# Nanobody replacements against a Populus dirigent protein

The target is a dirigent protein from Populus, possibly just one domain of it: MAQPLHHYVLPLLLLALSFKATSTSTHNSHGLKSLHFTLYQQEAINKTVYLIVKGVTGPDVSPSASPFGSLFVNQDLLTISPNSSSKVVGVAEGVAITSSLDGLTNIVMEKITLELKHYKGSVSVLGTAHNIEVFDLPVVGGTGDFMFVQGYIKPSLVTFENPNIVYKIEFHLYWPSYVANHFSHSDRSSTLNGV

The starting nanobody, numbered sequentially along the chain: QVQLQESGGGLVQAGGSLRVSCAASGRNSSRYFMAWFRQAPGKEREFLAAMIRDDITGYGDSVRGRFTISRDYAKNSVDLQLDGLRPEDTAVYYCAASLSFFRLIANGEAAYWGQGTQVTVSS

Co-folded model of the target and the binder:
């Protein structure tokens, strides 16, 4: 019995959502600022992403998975559409290490530098990517216009045309209420469609 | 514990078409990423196509637009439709399975390989 592979990704990614970020930077009824948008990560096997440490092998380690302890490094451009020639608005720089003995999960750390129309700075994530299951990567902080940011990103695979891989990256960014009054009062709204 | 069996190779004239199939069997075979490669005499093994999901597939540059990877649920196989065949497509075609998509695509590293099926394209 064969199953379609719905959610398989390289160390970073998985399936899922398209959405144009129709939400703007808003203050909900509790004064929370949020920002939602989607970008596309352009990755090229053995050009922008490399396996630099092979993992371990042995009788108790899955021989066919990304072996336990495999280390990947990447520096990928972010574009406003899946088309690799569309406008570049950021760079994702990261590492992933296969952290489960069955080879299916990876700890990911990534800094995403962004130069959007109204926002410049970086967003950093630290979390777990699953080769098969859907996952989110928590935002652990940011710099510049993203100072004190929280939230998550949701990566998913869009296309693969060797050596090129395109991931959709949904950003779901939130600031704590204590931050809403210290930040940029001049910019209360942003949509990715205007990037 | 995964076994891969290719079938469907043969002799075909230039411009012709052929369909090769890869049946995967064994415990947990559905967890594996599947890909097709080929190797011509004296050449390194070349990536042709991979299927991540039924709706996400990718191709090597030399075959994009001519080859199509798909799943055949009736046969429990991952198939590669070879269209517009040229004499330089003559090779042994191999099916491969891995739990690591990156290693499979980037390095041609797989836990399991089929024995291969010969495709010969005459001019």
């Amino acid at each position: 019995m064969a199953q379609p592979l719905h959610h398989y990704v390289l160390p970073l990614l998985l399936l899922a959502l398209s959405f144009k970020a129709t939400s703007t930077s808003t203050h909900n009824s509790h004064g929370l600022k949020s920002l939602h948008f989607t970008l596309y990560q352009q990755e090229a096997i053995n050009k922008t992403v490399y396996l630099i440490v092979k993992g371990v092998t042995g009788p108790d380690v899955s021989p066919s998975a990304s072996p336990f302890g495999s280390l990947f490094v990447n520096q990928d451009l972010l574009t406003i559409s899946p088309n690799s020639s569309s406008k570049v608005v950021g760079v994702a720089e990261g590492v992933a290490i296969t952290s489960s003995l069955d080879g299916l999960t990876n700890i990911v750390m990534e800094k995403i530098t962004l130069e959007l129309k109204h926002y410049k700075g970086s967003v950093s994530v630290l979390g777990t990517a699953h080769n098969i299951e859907v996952f989110d990567l928590p935002v652990v902080g940011g710099t510049g216009d993203f100072m004190f940011v929280q939230g998550y990103i949701k990566p998913s695979l869009v296309t693969f045309e060797n050596p090129n891989i395109v991931y959709k990256i949904e950003f779901h960014l939130y600031w704590p209420s204590y931050v809403a009054n210290h930040f940029s009062h001049s910019d209360r709204s942003s949509t990715l469609n205007g990037v | 514990q995964v076994q891969l069996q290719e079938s469907g190779g043969g002799l075909v004239q230039a411009g012709g078409s052929l369909r090769v199939s890869c049946a995967a069997s064994g415990r947990n075979s559905s967890r594996y990423f599947m890909a097709w490669f080929r190797q011509a005499p004296g050449k390194e093994r070349e990536f042709l196509a991979a299927m991540i999901r039924d709706d996400i597939t990718g191709y090597g540059d030399s075959v994009r637009g001519r080859f199509t990877i798909s799943r055949d649920y009736a046969k429990n196989s991952v198939d590669l439709q070879l269209d517009g065949l040229r004499p330089e497509d003559t090779a042994v075609y191999y099916c491969a399975a891995s739990l690591s998509f990156f290693r499979l695509i980037a390095n041609g590293e797989a836990a399991y390989w089929g024995q291969g099926t010969q495709v010969t394209v005459s001019s």

All structures and effects described here come from a prediction model, and real binding may differ.

## Round 1: Phe33Leu

The binder's Phe33, in CDR1, only grazes the target's Asn131. The predicted effect of Phe33Leu is weaker binding. The model finds no reliable pose for the variant, and such a faint original contact does not explain why. Phe33 stays.

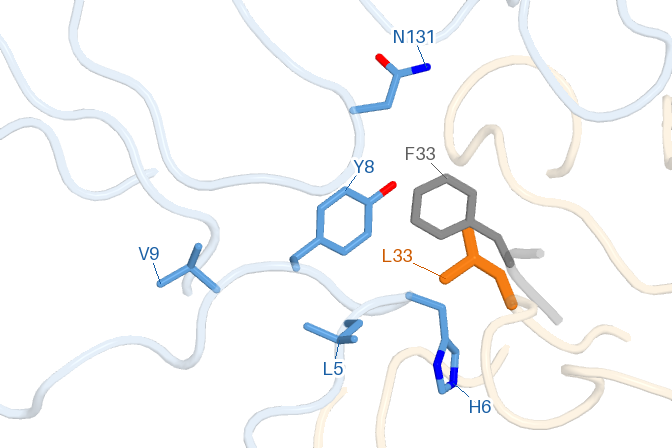
Phe33Leu near the target's Asn131, with the old side chain gray, the new one orange and target residues blue. Only one of the repeated predictions is pictured each time, with dashes for its possible hydrogen bonds; only those that persist from model to model count as bonds in the text.

## Round 2: Phe33Met

The same phenylalanine at the edge of the target's Asn131 now becomes methionine. After Phe33Met, the binder is predicted to hold on about as tightly as the current lead, still the starting design.

Met33 also just brushes Asn131, while the pose shifts and the binder's Phe101 picks up the target's Ile165. A long, flexible hydrophobic chain may stand in for the ring better than branched leucine does. The replacement is not kept.

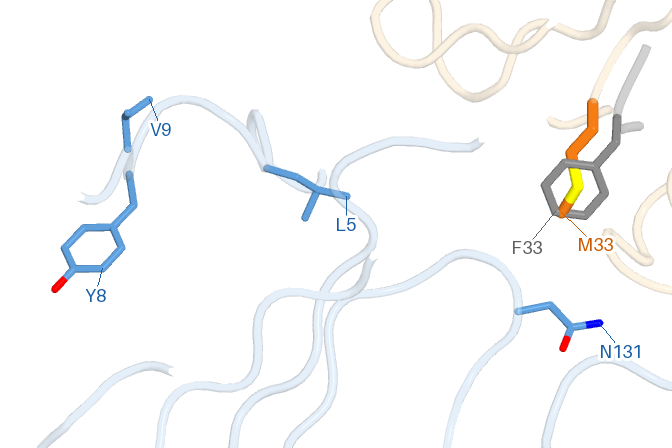
Phe33Met with the target's Leu5, Tyr8, Val9 and Asn131.

## Round 3: Leu99Tyr

Leu99 in the binder's CDR3 rests against the target's loop residues Ser64 and Ala65, and forms a backbone-to-backbone hydrogen bond with Ser64. The Leu99Tyr variant's predicted affinity sinks far below the current lead's.

No trustworthy pose emerges. Tyrosine may be too bulky for a spot where the two backbones approach so closely, and Leu99 remains.

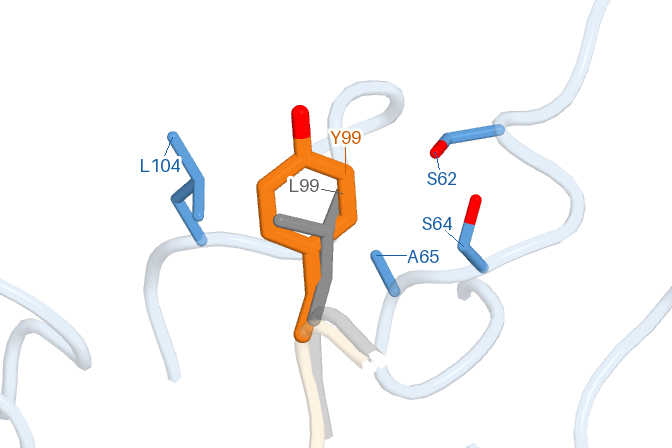
Leu99Tyr, laid onto the earlier design's pose, with the target's Ser62, Ser64, Ala65 and Leu104.

## Round 4: Ile56Pro + Gly58His

In the binder's CDR2, Ile56 lies against the target's strand residue Leu157, and Gly58 skims Phe160. With Ile56Pro + Gly58His, predicted binding gets much worse.

The model cannot place this variant with confidence. Proline restricts the backbone and histidine adds bulk where there was no side chain, so either could be responsible. Both are dropped.

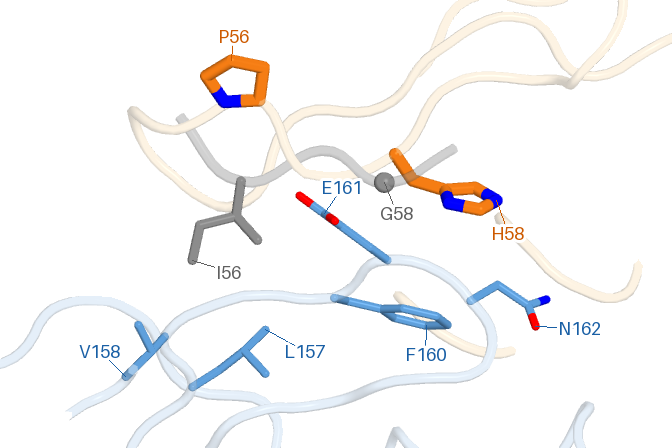
Ile56Pro + Gly58His beside the target's Leu157, Val158, Phe160, Glu161 and Asn162.

## Round 5: Phe101Leu + Ala110Ile

Both positions are in CDR3, where Phe101 leans on the target's Phe160 and Ala110 makes no lasting contact. Judged against the current lead, this variant's modelled hold is firmer.

The pose shifts. Leu101 has no consistent partner, but Ile110 meets the target's Ser64, Ala65 and Pro67. The binder's Ile52 gains Phe160, and its Tyr112 takes over from Ala111 against Ser64. Either replacement could drive this repacking, and the pair becomes the current lead.

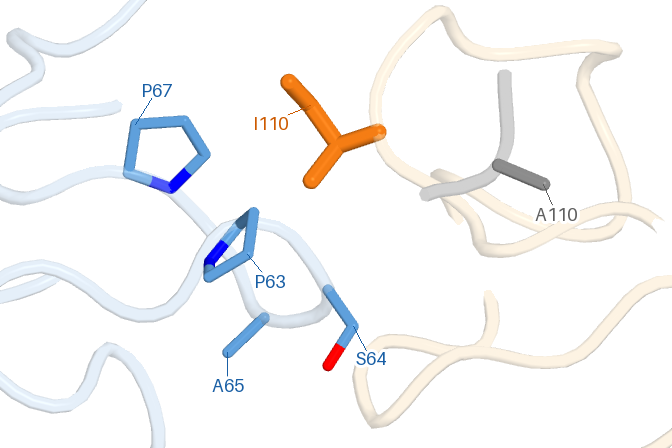
Ala110Ile with the target's Pro63, Ser64, Ala65 and Pro67.

## Round 6: Ile52Thr

Ile52 in CDR2 sits against the target's Leu157 and Phe160. The predicted effect of Ile52Thr is stronger binding.

Thr52 hardly reaches either residue, but the binder's Ile56 and Leu101 now settle onto Phe160, and its Arg53 forms a salt bridge with the target's Glu133. The binder's Phe47 loses Phe160 and its Ser100 loses Ser66. The smaller side chain plausibly lets its neighbours fit the strand better. Thr52 is carried forward.

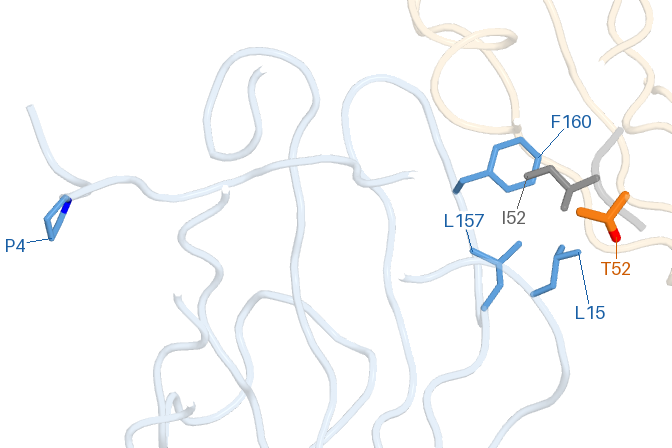
Ile52Thr with target residues including Leu157 and Phe160.

## Round 7: Ile56Glu + Ala106Leu

The binder's Ile56 covers the target's Leu157 and Phe160, while Ala106 in CDR3 contacts Ile45. After Ile56Glu + Ala106Leu, the binder is expected to hold on more loosely than the current lead.

Both new side chains only brush the target. The binder's Thr52 gains Phe160, but its Leu99 loses Ile132. A carboxylate suits a hydrophobic patch poorly, and leucine may not fit where alanine did, though the two effects cannot be separated. Neither is kept.

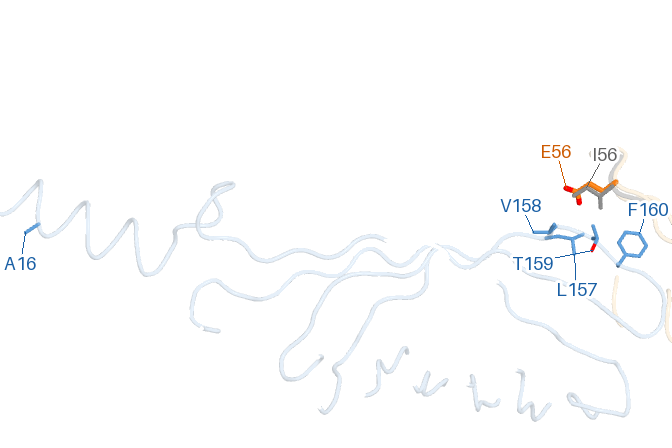
Ile56Glu beside the target's Leu157, Val158, Thr159 and Phe160.

## Round 8: Leu101Tyr

The binder's Leu101 now nestles against the target's Leu157 and Phe160. The Leu101Tyr variant's computed affinity falls far below the current lead's.

Tyr101 keeps Leu157, trades Phe160 for Ile165 and hydrogen bonds to the target's Tyr167, while the binder's Thr52 moves onto Phe160. These contacts do not explain so large a drop, although fitting a big ring and its hydroxyl into hydrophobic surroundings may be costly. Leu101 stays.

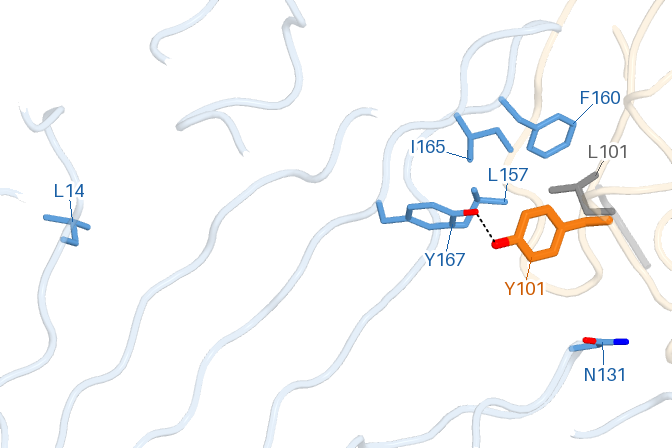
Leu101Tyr among the target's Leu157, Phe160, Ile165 and Tyr167.

## Round 9: Ile105Leu

Ile105 in CDR3 contacts the target's Ile45, Phe160 and Ile165, and has a backbone hydrogen bond to Asn162. When it comes to Ile105Leu, predicted binding gets better.

Leu105 preserves all of this and also packs against Asn162. Branching one carbon farther from the backbone seems to fill this hydrophobic site more snugly. Leu105 joins the current lead.

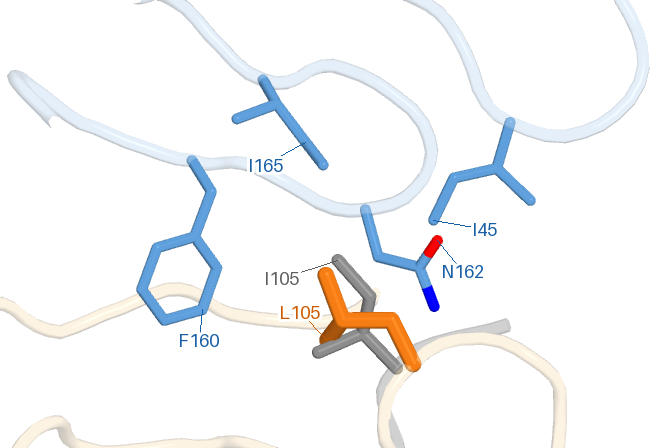
Ile105Leu with the target's Ile45, Phe160, Asn162 and Ile165.

## Round 10: Asp55Asn + Ser98Ile + Leu101Ala + Phe102Ile

Asp55 in CDR2 has no steady partner. In CDR3, Ser98 hydrogen bonds to the backbone of the target's Ser64, Leu101 covers Leu157 and Phe160, and Phe102 lies against Ile45, Val49 and Phe72. Judged against the current lead, the variant's predicted hold is looser.

Asn55 remains unengaged, Ile98 merely grazes Ile132, Ala101 keeps only Phe160, and Ile102 exchanges Ile45 for Ile165. The pose shifts, and despite new packing elsewhere, neither position 98 nor 99 still hydrogen bonds to Ser64. That lost anchor and the smaller hydrophobic side chains could both contribute. The set is discarded.

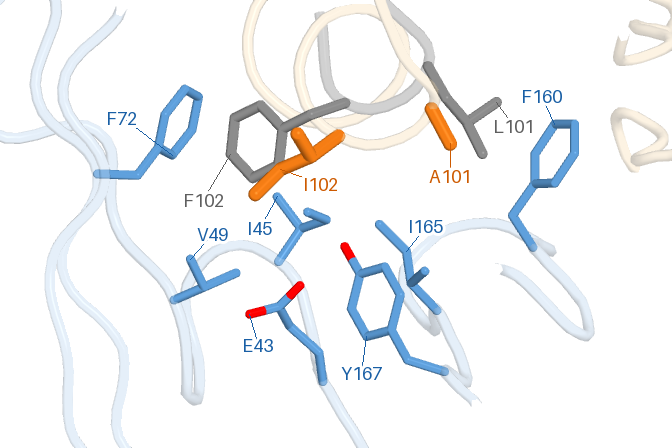
Phe102Ile + Leu101Ala with target residues including Ile45, Val49, Phe72, Phe160 and Ile165.

## Round 11: Arg53Asn + Ile110Ala

The binder's Arg53 pairs with the target's Glu133, and its Ile110 lies along Pro63, Ser64, Ala65 and Pro67. The expected effect of Arg53Asn + Ile110Ala is that binding gets neither stronger nor weaker.

The salt bridge and the Ile110 packing both disappear, as does Tyr112's contact with that target loop. In exchange, the binder's Arg103 hydrogen bonds to the backbone of Pro63 and Ala65, and its Ala111 returns to Ser64, which may compensate. The current lead is unchanged.

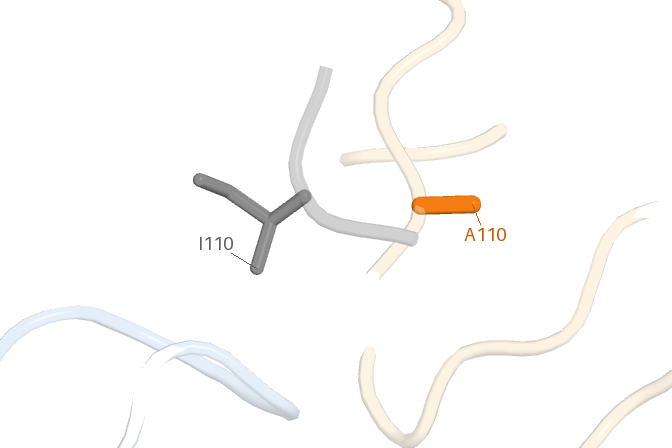
Ile110Ala, with the old binder laid onto the new pose and no target residue close enough to draw.

## Round 12: Glu109Asp

Glu109 in CDR3 has no persistent target contact in the current lead. After Glu109Asp, the binder is predicted to hold on about as tightly as before.

Asp109 finds no partner either, so shortening the side chain while keeping its charge probably matters little here. Glu109 stays.

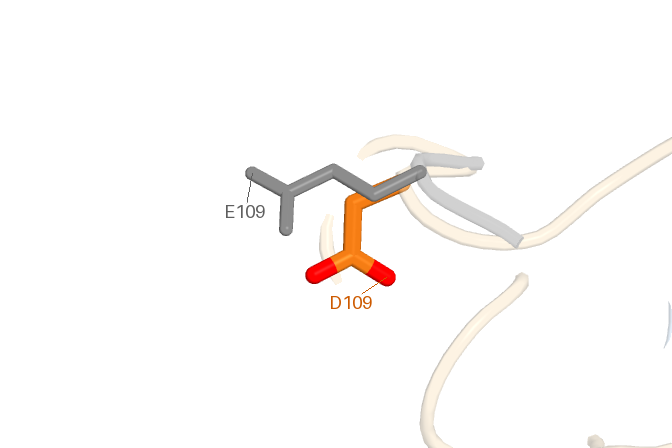
Glu109Asp, with no target residue near enough to be shown.

## Round 13: Ile110Gly

This round removes the binder side chain that rests on the target's Pro63, Ser64, Ala65 and Pro67. The Ile110Gly variant's predicted affinity stays about level with the current lead's.

Gly110 only skims the loop and the binder's Tyr32 loses Ser64, while its Arg103 takes up Pro67. Ile110's packing looks dispensable here, which hints that Phe101Leu mattered more in round 5. Ile110 remains in the current lead.

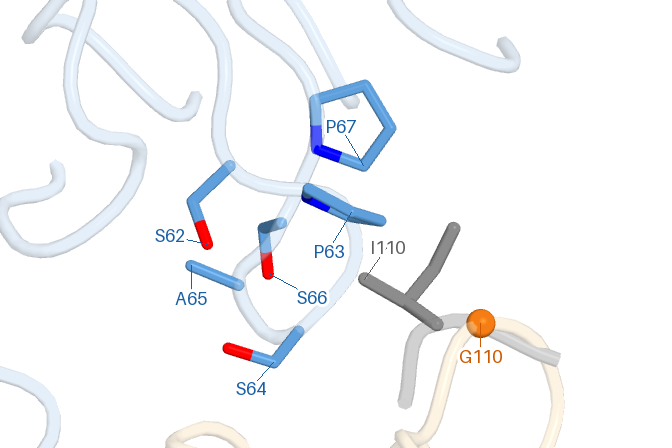
Ile110Gly beside the target's Ser62 through Pro67.

## Round 14: Phe33Lys

In the current lead, the binder's Phe33 rests on the target's Ile132. With Phe33Lys, modelled binding gets worse.

Lys33 hydrogen bonds to the backbone of the target's Asn131, but the Ile132 packing is gone and the binder's Leu99 loses its own bond to Asn131. A charged group seems a poor trade for the ring, although the leucine result shows that hydrophobicity alone is not enough. Phe33 is retained.

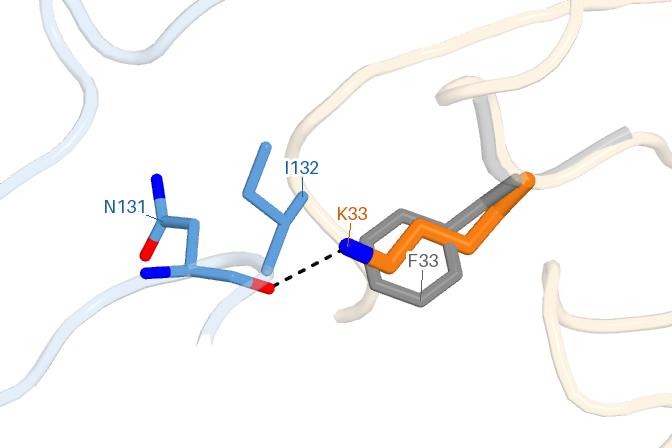
Phe33Lys with the target's Asn131 and Ile132.

## Round 15: Arg53Tyr + Asp55Glu + Tyr59Arg + Leu99Gly

In CDR2, Arg53 bridges to the target's Glu133, Asp55 is unengaged, and Tyr59 shares a backbone hydrogen bond with Asn162. Leu99 in CDR3 contacts Ala65, Leu104 and Ile132 and bonds through its backbone to Ser64 and Asn131. Judged against the current lead, the variant's expected hold is looser.

Tyr53 and Arg59 lose their predecessors' polar links, and Glu55 finds no partner. Gly99 keeps the backbone bonds but none of the packing. New contacts from the binder's Arg31 and Tyr32 to Ile132 apparently fall short of compensating. No single replacement can be blamed, and none is kept.

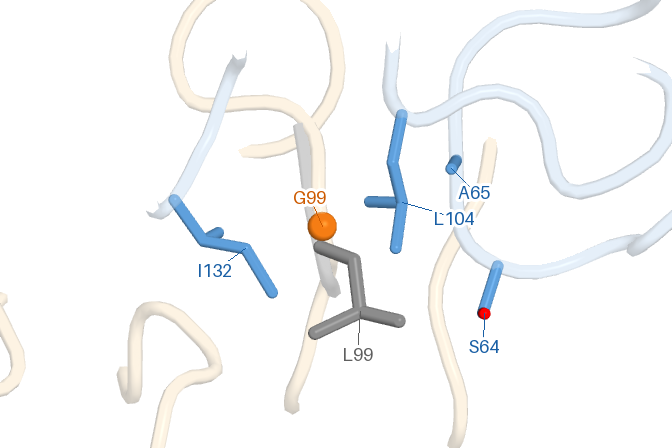
Leu99Gly with the target's Ser64, Ala65, Leu104 and Ile132.

## Round 16: Arg53Asn + Ile56Val + Arg103Val + Glu109Asp

The binder's Arg53 pairs with the target's Glu133, and Ile56 covers Leu157 and Phe160. In CDR3, Arg103 only brushes a patch that includes the target's Lys54 and Ser66, and Glu109 has no steady partner. The predicted effect of these replacements is stronger binding.

Asn53 gives up the salt bridge, Val56 keeps both hydrophobic contacts, Val103 settles on Ser66, and Asp109 forms a salt bridge with Lys54. The binder's Ala111 and Tyr112 engage Pro63 and Ser64, while its Ile110 lets go of Ser64 and Ala65 and its Leu99 loses Ala65.

Glu109Asp alone made no predicted difference, so removing Arg103's positive charge near Lys54 may be what allows the new pairing, though that is not isolated. The whole set is carried forward.

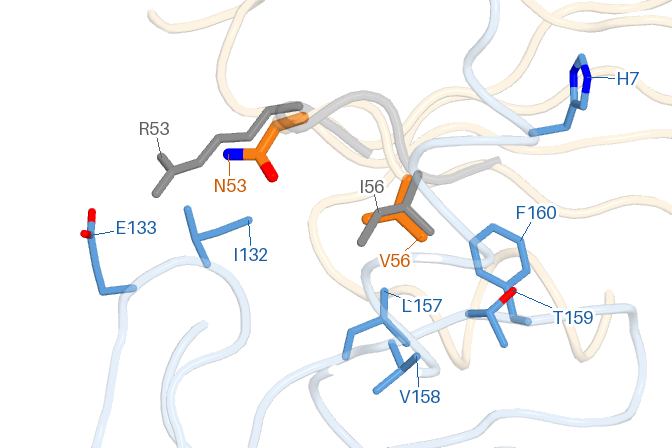
Ile56Val + Arg53Asn with target residues including Ile132, Glu133, Leu157 and Phe160.

## Round 17: Leu105Ile

The binder's Leu105 contacts the target's Ile45, Phe160, Asn162 and Ile165, with a backbone hydrogen bond to Asn162. After Leu105Ile, the binder is predicted to hold on more loosely than the current lead.

Ile105 loses both Ile165 and the hydrogen bond. This mirrors round 9 and supports the idea that side-chain shape matters here. Leu105 stays.

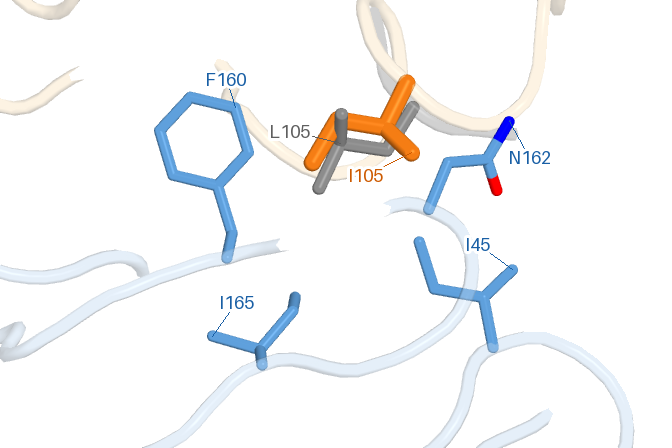
Leu105Ile with the target's Ile45, Phe160, Asn162 and Ile165.

## The final design and what the target wants

The best design overall comes from round 16: QVQLQESGGGLVQAGGSLRVSCAASGRNSSRYFMAWFRQAPGKEREFLAAMTNDDVTGYGDSVRGRFTISRDYAKNSVDLQLDGLRPEDTAVYYCAASLSLFVLLANGDIAYWGQGTQVTVSS

It carries Ile52Thr + Arg53Asn + Ile56Val + Phe101Leu + Arg103Val + Ile105Leu + Glu109Asp + Ala110Ile. Its interface is confidently modelled, and its predicted binding is far better than the starting design's.

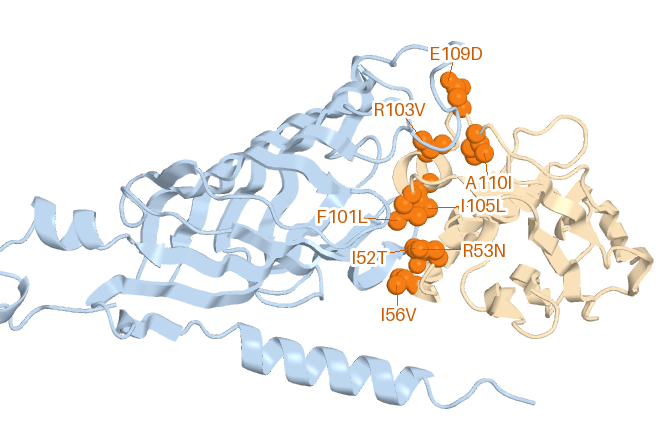
The final complex, with the target pale blue, the binder pale orange and the side chains that differ from the start as orange spheres.

The predictions favor aliphatic side chains of moderate size over the target's Leu157, Phe160 and Ile165: valine or isoleucine at binder position 56, leucine at 101, and leucine specifically at 105. The smaller threonine suits position 52. The binder's Phe102 covers the neighbouring hydrophobic patch of Ile45, Val49, Leu51 and Phe72, and its Phe33 rests on Ile132.

The favored designs also keep hydrogen bonds from the binder's Ser98 and Leu99 to the target's Ser64, and from the backbones of Tyr59 and Leu105 to Asn162. In the final model, the binder's Asp109, Arg31 and Arg64 pair with the target's Lys54, Glu133 and Glu161, respectively, with Val103 in place of arginine near Lys54. Position 110 appears tolerant.

The predictions argue against tyrosine at binder positions 99 and 101, leucine or lysine at 33, and isoleucine at 105. Proline or glutamate at 56 also looks unfavorable, though each was tried only alongside another replacement.